# Substitutions at the interface of a nanobody and a DUF2934 protein

The target is a bacterial DUF2934 domain-containing protein.

Target sequence: MPAKKESSRKSTAKKVASTARKTKKPDLQEFLDRVEKRAYELYQERMITGAPGDDISDWFHAENEIKKMYKL

Starting nanobody, numbered sequentially along the chain: QVQLVESGGGLVQAGGSLRLSCAASERGVLGFIIGWFRQAPGKEREFVAAIKGYKGTTDYADSVKGRFTISRDNNKNTISLQMNSLKPEDTAVYYCAAVAPFRTARRPESYGHWGQGTQVTVSS

The two are predicted to dock like this:
Amino acid sequence: MPAKKESSRKSTAKKVASTARKTKKPDLQEFLDRVEKRAYELYQERMITGAPGDDISDWFHAENEIKKMYKL
Amino acid sequence: QVQLVESGGGLVQAGGSLRLSCAASERGVLGFIIGWFRQAPGKEREFVAAIKGYKGTTDYADSVKGRFTISRDNNKNTISLQMNSLKPEDTAVYYCAAVAPFRTARRPESYGHWGQGTQVTVSS
């Protein structure tokens, strides 16, 4: 469990100017853009299958997926 | 799932102003299209204004451009409609509504979530 560092964050990634590697928290715009994109995919899938549904429910399903991805 | 509650309606003289608010139950509304619609007696609901997404892109019906301003208060999770230079023909029940951002803003039939409405009456 304890993070035994992965420590040896070495310099080749230095070009990106991000030195300490930790899970980057997205800003709100990035988060919402990802949610919208995923929600639209879920909506399209329902349209293809002919399933009834609710586009706002698609949004919340997508939101939960993206939250899990960022551990939010 | 999304709960919307309008407030701020009332009686005002022509030329006056009112500010409507639409309180939303969850921050998810920041990504939605939030629209204001209105319905006068005997008429269909008509589009007034909408704000979309985190960036707050706005859209207005021609009849209200320059007089009404839709805005979002990120601190209070509310959408406001500032109505200036009110006219008697603005008299209606005003509704806020929400729909996913990939839908269209102007068509009331695209919206699945509506508030209960607030009356605005503009007297001569």
């Amino acid at each position: 469990m304890p993070a035994k560092k992965e420590s040896s964050r070495k310099s080749t990634a230095k070009k990106v100017a991000s030195t300490a590697r930790k899970t980057k928290k997205p800003d709100l715009q990035e988060f919402l853009d990802r949610v919208e994109k995923r929600a639209y995919e879920l909506y399209q899938e329902r349209m293809i299958t002919g399933a009834p549904g609710d586009d706002i429910s698609d949004w919340f399903h997508a939101e939960n997926e993206i939250k899990k991805m960022y551990k939010l | 799932q999304v709960q919307l509650v309008e407030s701020g309606g009332g009686l005002v003289q022509a030329g006056g102003s009112l500010r409507l608010s639409c309180a939303a139950s969850e921050r998810g509304v920041l990504g939605f299209i939030i629209g204001w619609f209105r319905q006068a007696p005997g008429k269909e609901r008509e589009f007034v204004a909408a704000i979309k997404g985190y960036k707050g892109t706005t859209d207005y019906a021609d009849s209200v451009k320059g007089r009404f301003t839709i805005s979002r208060d990120n601190n209070k999770n509310t959408i406001s409609l500032q109505m200036n230079s009110l006219k008697p023909e603005d008299t209606a029940v005003y509704y806020c509504a929400a729909v996913a951002p990939f839908r269209t803003a102007r068509r009331p039939e695209s919206y699945g979530h509506w508030g209960q409405g607030t009356q605005v009456t503009v007297s001569s």

All structures and binding outcomes here are predictions, with no affinity measurements behind them.

## CDR2 and the CDR3 tip

The first design combines p.Tyr54Thr in CDR2 with p.Pro101Leu in CDR3. The tyrosine rests against target Leu28, Gln29 and Leu32, and the proline against target Glu36 and Trp59. The pair comes out behind the starting nanobody in the prediction, so the start remains the incumbent. No reliable binding geometry emerges, and neither substitution can be blamed alone.

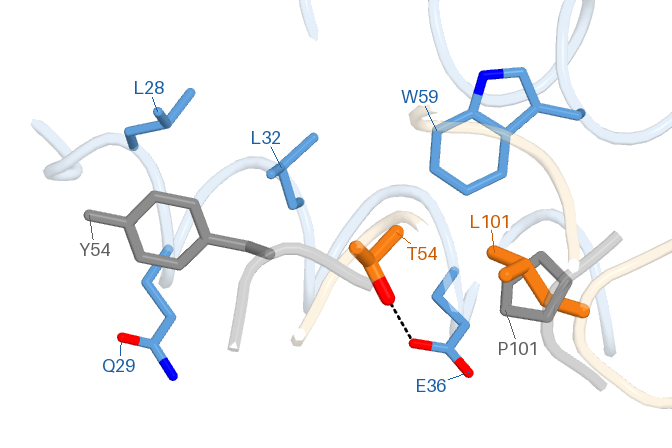
Substitutions p.Tyr54Thr and p.Pro101Leu, with old side chains gray, new ones orange, and target Leu28, Gln29, Leu32, Glu36 and Trp59 blue. Here and below, any dashes link polar atoms that lie close in one sampled model; the text follows the consensus of the predictions, so the two can differ.

Within CDR3, p.Ala100Asp replaces an alanine that touches target Asp55 and makes a backbone hydrogen bond to it, while p.Arg103Tyr replaces an arginine lying against target Tyr43. This design is a far poorer predicted binder, and its placement is uncertain. Repulsion between the new carboxylate and target Asp55 is a plausible contributor.

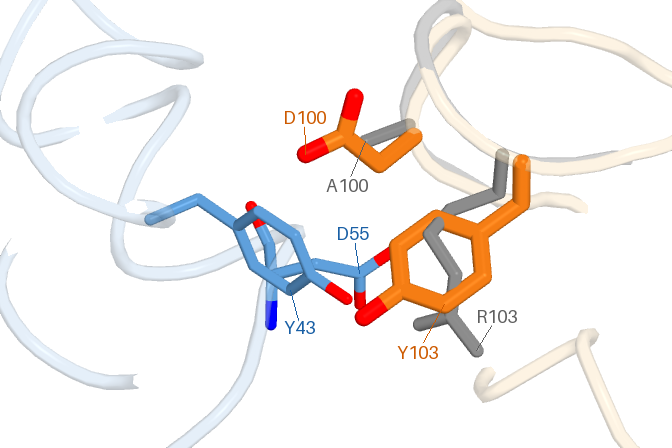
Substitutions p.Ala100Asp and p.Arg103Tyr, overlaid on the earlier pose, with target Tyr43 and Asp55.

The single substitution p.Phe102Leu removes a CDR3 ring seated among target Ala39, Tyr40, Tyr43 and Asp55. By the score it is inferior. The complex is too uncertain to interpret, but leucine probably covers this tyrosine-lined surface less fully than a flat phenyl ring.

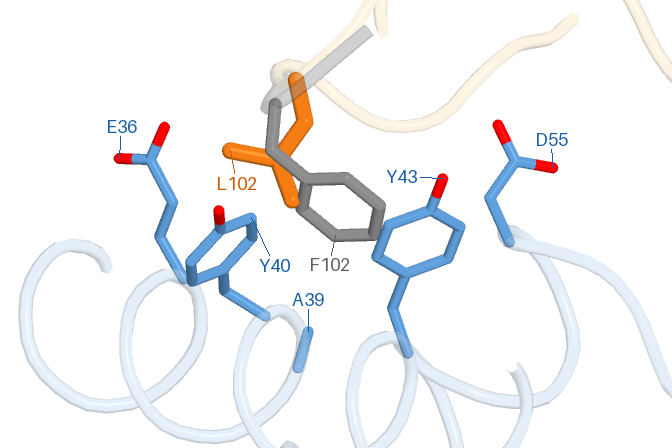
Substitution p.Phe102Leu among target Glu36, Ala39, Tyr40, Tyr43 and Asp55.

In CDR2, p.Tyr54Glu puts an acid in place of the ring that meets target Leu28, Gln29 and Leu32. The design comes out ahead in the prediction and becomes the incumbent. Glu54 retains only the contact with target Leu28, so the contacts do not explain the gain.

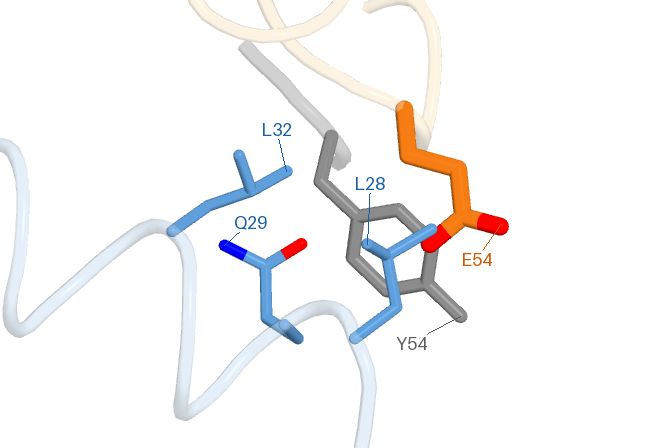
Substitution p.Tyr54Glu beside target Leu28, Gln29 and Leu32.

## CDR1 and CDR3 around target Asp55 and Trp59

In CDR1, p.Gly31Asp adds a side chain where glycine only grazes target Leu32 and Trp59. The result is a poorer predicted binder with no dependable placement. A charge may be unwelcome beside these hydrophobic residues, or the loop may need glycine's flexibility.

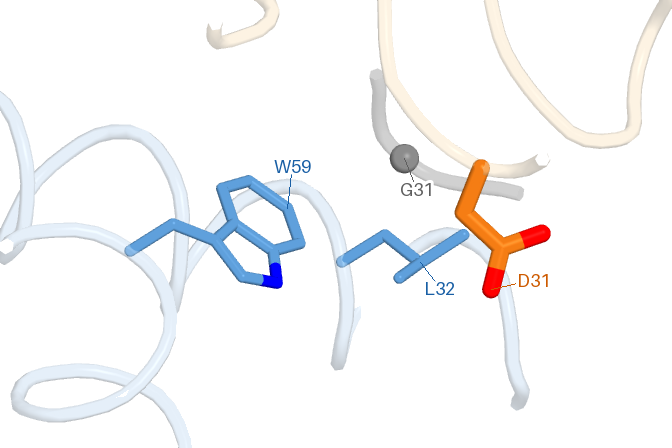
Substitution p.Gly31Asp, overlaid on the earlier pose, with target Leu32 and Trp59.

The next design joins p.Glu54Phe in CDR2 to p.Val99Thr and p.Ala100Pro in CDR3. Glu54 touches target Leu28, Val99 brushes target Asp55 and Ile56, and Ala100 holds its backbone hydrogen bond to target Asp55. This combination falls far behind in the prediction. Its contacts cannot be established, leaving the responsible substitution unknown.

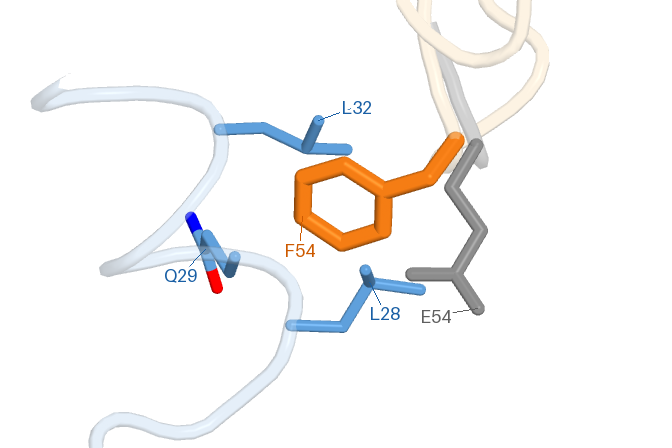
Substitution p.Glu54Phe beside target Leu28, Gln29 and Leu32.

At the CDR3 tip, p.Pro101Ile and p.Phe102Val replace the proline against target Glu36 and Trp59 and the ring against target Glu36, Ala39, Tyr40, Tyr43 and Asp55. The design is far inferior by the score and has no trustworthy pose. These β-branched residues may sacrifice both the loop's shape and its aromatic packing.

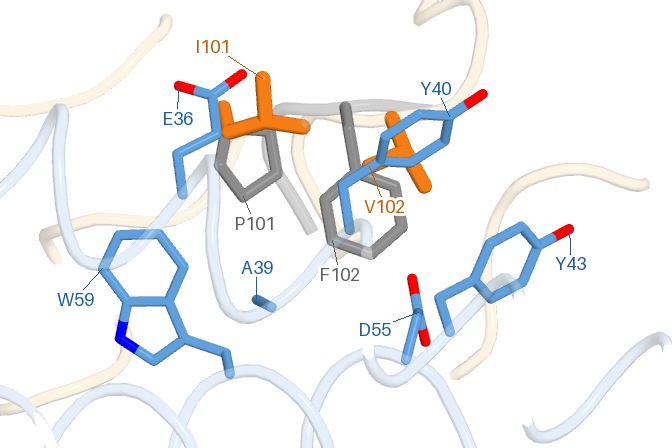
Substitutions p.Pro101Ile and p.Phe102Val, overlaid on the earlier pose, with target Glu36, Ala39, Tyr40, Tyr43, Asp55 and Trp59.

With p.Phe32Tyr and p.Phe102Trp, both sites stay aromatic. Phe32 in CDR1 lies on target Ile56, Trp59 and Phe60, while Phe102 occupies its patch around target Tyr40 and Tyr43. The prediction puts the pair behind the incumbent. No clear binding mode is found; one or both sites may lack room for a larger, more polar side chain.

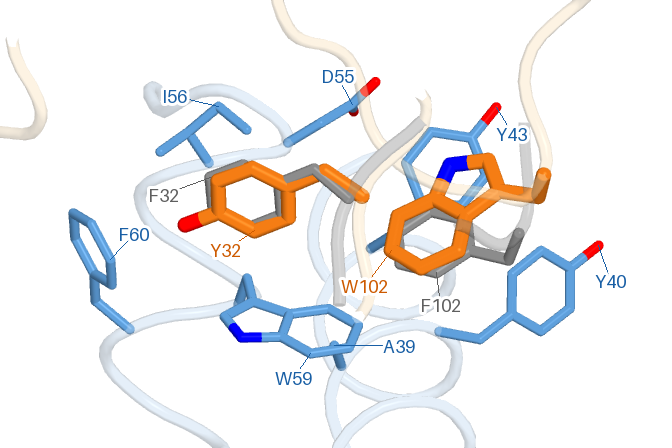
Substitutions p.Phe32Tyr and p.Phe102Trp with target Ala39, Tyr40, Tyr43, Asp55, Ile56, Trp59 and Phe60.

Another design alters the same CDR3 ring through p.Phe102Tyr and adds p.Arg103Glu, at an arginine that now touches target Tyr43 and forms a salt bridge with target Asp55. It is a poorer predicted binder. Tyr102 keeps target Ala39, Tyr40 and Tyr43 but loses Glu36 and Asp55, and Glu103 finds no stable partner. Binder Phe32 trades target Phe60 for Asp55, to which binder His113 gains a hydrogen bond. Reversing the charge near that aspartate is a likely cost, although the tyrosine's share is unresolved.

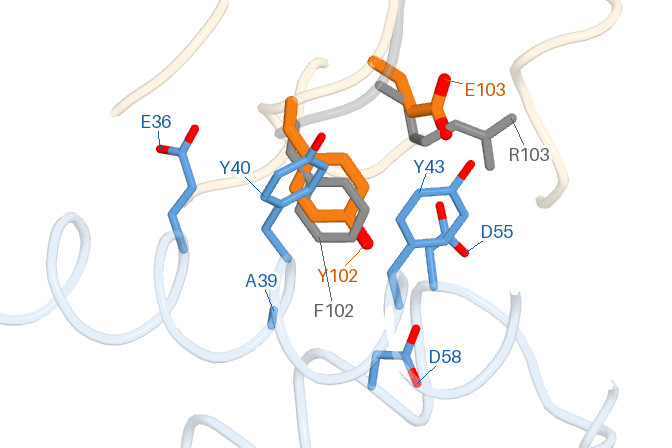
Substitutions p.Phe102Tyr and p.Arg103Glu with target Glu36, Ala39, Tyr40, Tyr43, Asp55 and Asp58.

The pairing of p.Phe32Leu with p.Gly112Asn changes the CDR1 ring on target Ile56, Trp59 and Phe60, along with a CDR3 glycine that has no persistent target contact. It comes out far ahead in the prediction, and both substitutions join Glu54 in the incumbent. The new leucine keeps target Ile56 and Trp59, and Asn112 skims target Asp54 and Asp55. Elsewhere in CDR1, Arg27 gains a hydrogen bond to target Asn64, and Leu30 reaches target Leu28 and Leu32. The smaller side chain may let CDR1 settle more broadly, but neither substitution is tested alone.

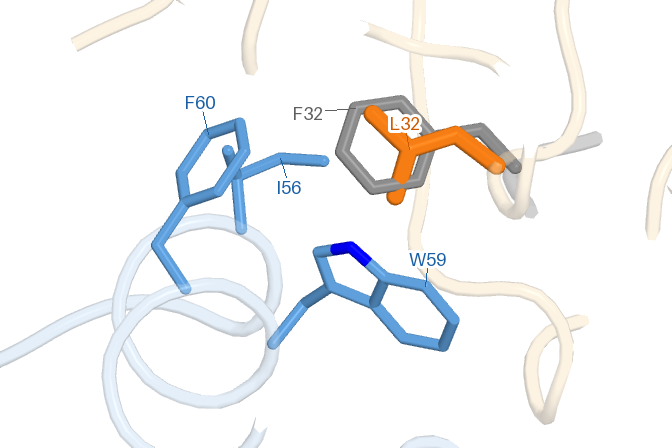
Substitution p.Phe32Leu against target Ile56, Trp59 and Phe60.

## The target helix at Leu28–Glu36 and the CDR3 stem

Each loop changes in the design carrying p.Val29Ser, p.Glu54Tyr and p.Pro101Ser. Val29 in CDR1 has no lasting target contact, Glu54 touches target Leu28, and Pro101 meets target Glu36 and Trp59. The design is inferior by the score. Ser29 remains unengaged, Tyr54 lies along target Leu32, Asp33 and Glu36 with a hydrogen bond to Asp33, and Ser101 hydrogen-bonds to target Glu36. Meanwhile, binder Arg27, Leu30 and Leu32 lose target Asn64, Leu28 and Trp59, respectively. The new polar contacts apparently fail to repay the lost proline packing and the loosened CDR1.

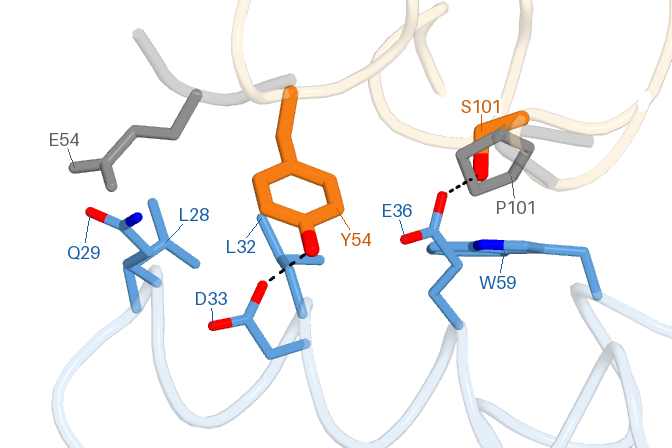
Substitutions p.Glu54Tyr and p.Pro101Ser with target Leu28, Gln29, Leu32, Asp33, Glu36 and Trp59.

In the CDR3 stem, p.Val99Glu replaces a valine in light contact with target Asp55 and Ile56. This change alone yields a far poorer predicted binder, whose position on the target is unresolved. The acid may repel target Asp55, or valine may be needed to support the loop.

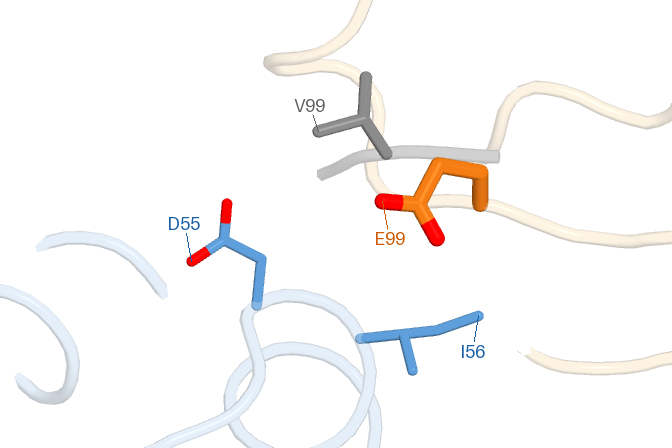
Substitution p.Val99Glu near target Asp55 and Ile56.

The following design couples p.Leu30Ile with p.Glu54Tyr. Both outgoing residues touch target Leu28, and binder Leu30 also meets target Leu32. Superior by the score, this design becomes the incumbent. Ile30 keeps target Leu32, while Tyr54 regains its original contacts with target Leu28, Gln29 and Leu32. Because glutamate comes out ahead of tyrosine in the starting background, either the preference at position 54 depends on its surroundings or isoleucine supplies the gain.

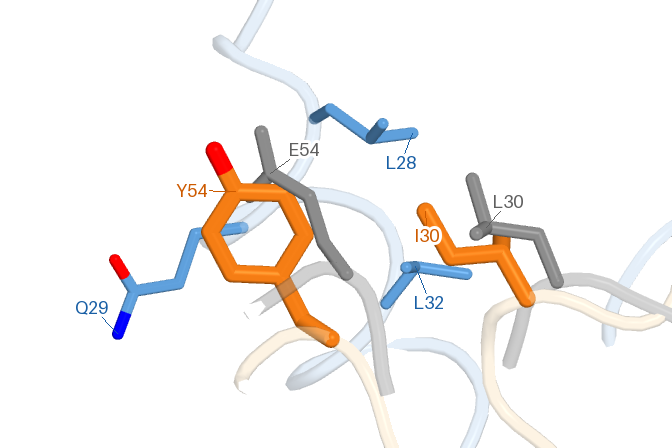
Substitutions p.Leu30Ile and p.Glu54Tyr beside target Leu28, Gln29 and Leu32.

## The target helix at Asp55–Lys67

Next, p.Gly28Arg in CDR1 accompanies p.Ala100Pro and p.Arg103Lys in CDR3. Gly28 grazes target Phe60, Ala100 now touches target Asp55 without the backbone hydrogen bond, and Arg103 forms a salt bridge to the same aspartate. The result is a better predicted binder, and all three substitutions are carried forward.

Arg28 still only grazes target Phe60. Pro100 spans target Asp55, Ile56 and Trp59, and Lys103 keeps the salt bridge while hydrogen-bonding to target Tyr43, although binder Phe102 loses target Asp55. The added CDR3 contacts plausibly help, without any substitution being isolated. Proline's earlier appearance in a far inferior design may reflect its companions there, or the backbone hydrogen bond that alanine still makes in that background.

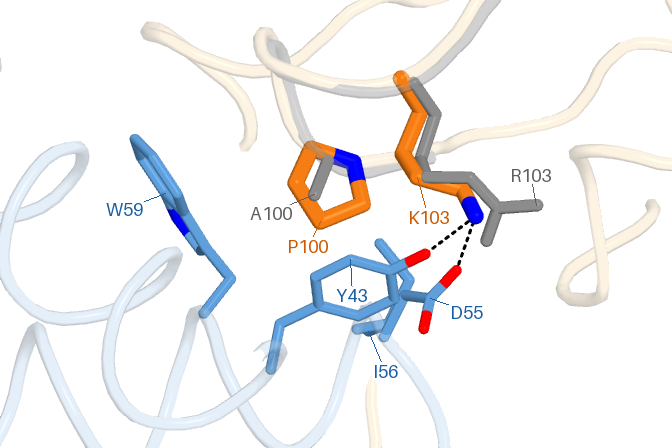
Substitutions p.Ala100Pro and p.Arg103Lys with target Tyr43, Asp55, Ile56 and Trp59.

Another design introduces p.Arg27Gln and p.Pro100Leu. Arg27 rests on target Phe60, forms a salt bridge with target Glu63 and hydrogen-bonds to target Asn64, close to the like charge of target Lys67. Pro100 covers target Asp55, Ile56 and Trp59. The prediction places this design far behind. Gln27 retains only target Phe60, and Leu100 exchanges target Ile56 for Tyr43. Lost polar anchoring and a less constrained CDR3 could both contribute, despite new packing by binder Val2 and Lys103.

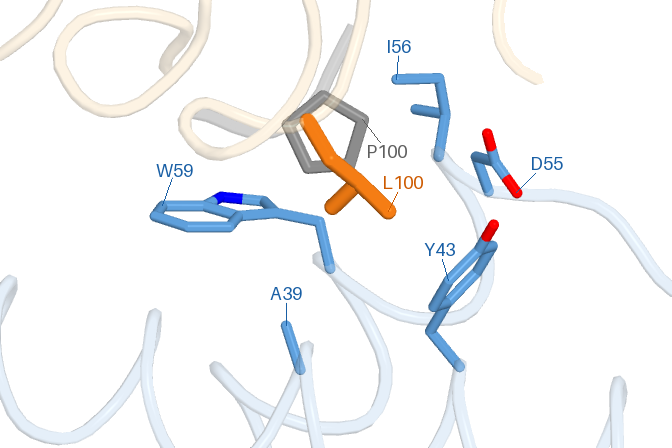
Substitution p.Pro100Leu with target Ala39, Tyr43, Asp55, Ile56 and Trp59.

At the base of CDR3, p.Ala98Asn enlarges a residue that scarcely reaches target Ile56. By the score, the design is far inferior. Asn98 makes fuller contact with that isoleucine, and binder Arg27 is no longer close to target Lys67, neither of which explains the loss. A larger polar group may disturb the base of the loop.

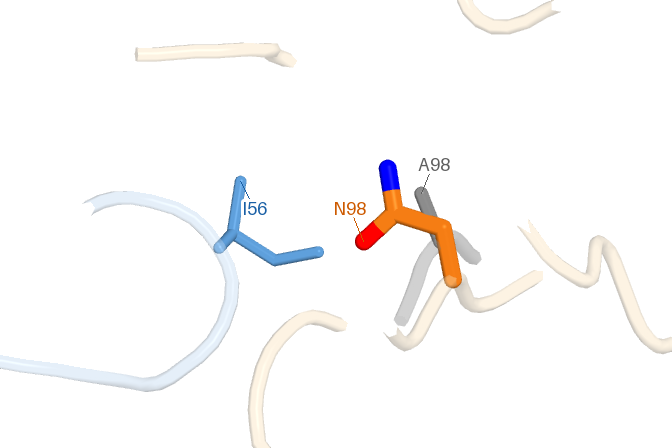
Substitution p.Ala98Asn beside target Ile56.

## The interface as a whole

The best design overall carries p.Gly28Arg, p.Leu30Ile, p.Phe32Leu, p.Ala100Pro, p.Arg103Lys and p.Gly112Asn, with the original Tyr54 restored. It is a far better predicted binder than the start, and its interface is modelled with confidence.

Final sequence: QVQLVESGGGLVQAGGSLRLSCAASERRVIGLIIGWFRQAPGKEREFVAAIKGYKGTTDYADSVKGRFTISRDNNKNTISLQMNSLKPEDTAVYYCAAVPPFKTARRPESYNHWGQGTQVTVSS

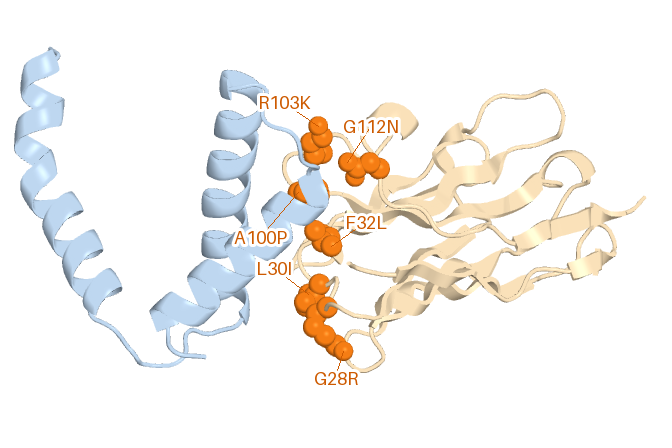
The final complex, with the target pale blue, the binder pale orange and side chains that differ from the start as orange spheres.

The predictions favor a CDR3 that fits closely around target Asp55 and Trp59. In the best design, prolines at binder positions 100 and 101 meet the tryptophan, Phe102 lies on target Ala39, Tyr40 and Tyr43, and a positive side chain at 103 pairs with the aspartate. Binder Asn112 and His113 extend the interface to target Asp54 and Ile56.

In CDR1, they favor aliphatic side chains at positions 30 and 32, facing target Leu32 and the Ile56–Trp59 patch respectively, and an arginine at 27 that reaches target Glu63 and Asn64. Binder position 54 accepts tyrosine or glutamate, depending on context.

The predictions disfavor acids at binder positions 31 and 99, asparagine at 98 and leucine at 102. Designs with acids at 100 or 103, or any other tested replacement of Pro101 or Phe102, also fall behind, although that evidence comes from combined substitutions.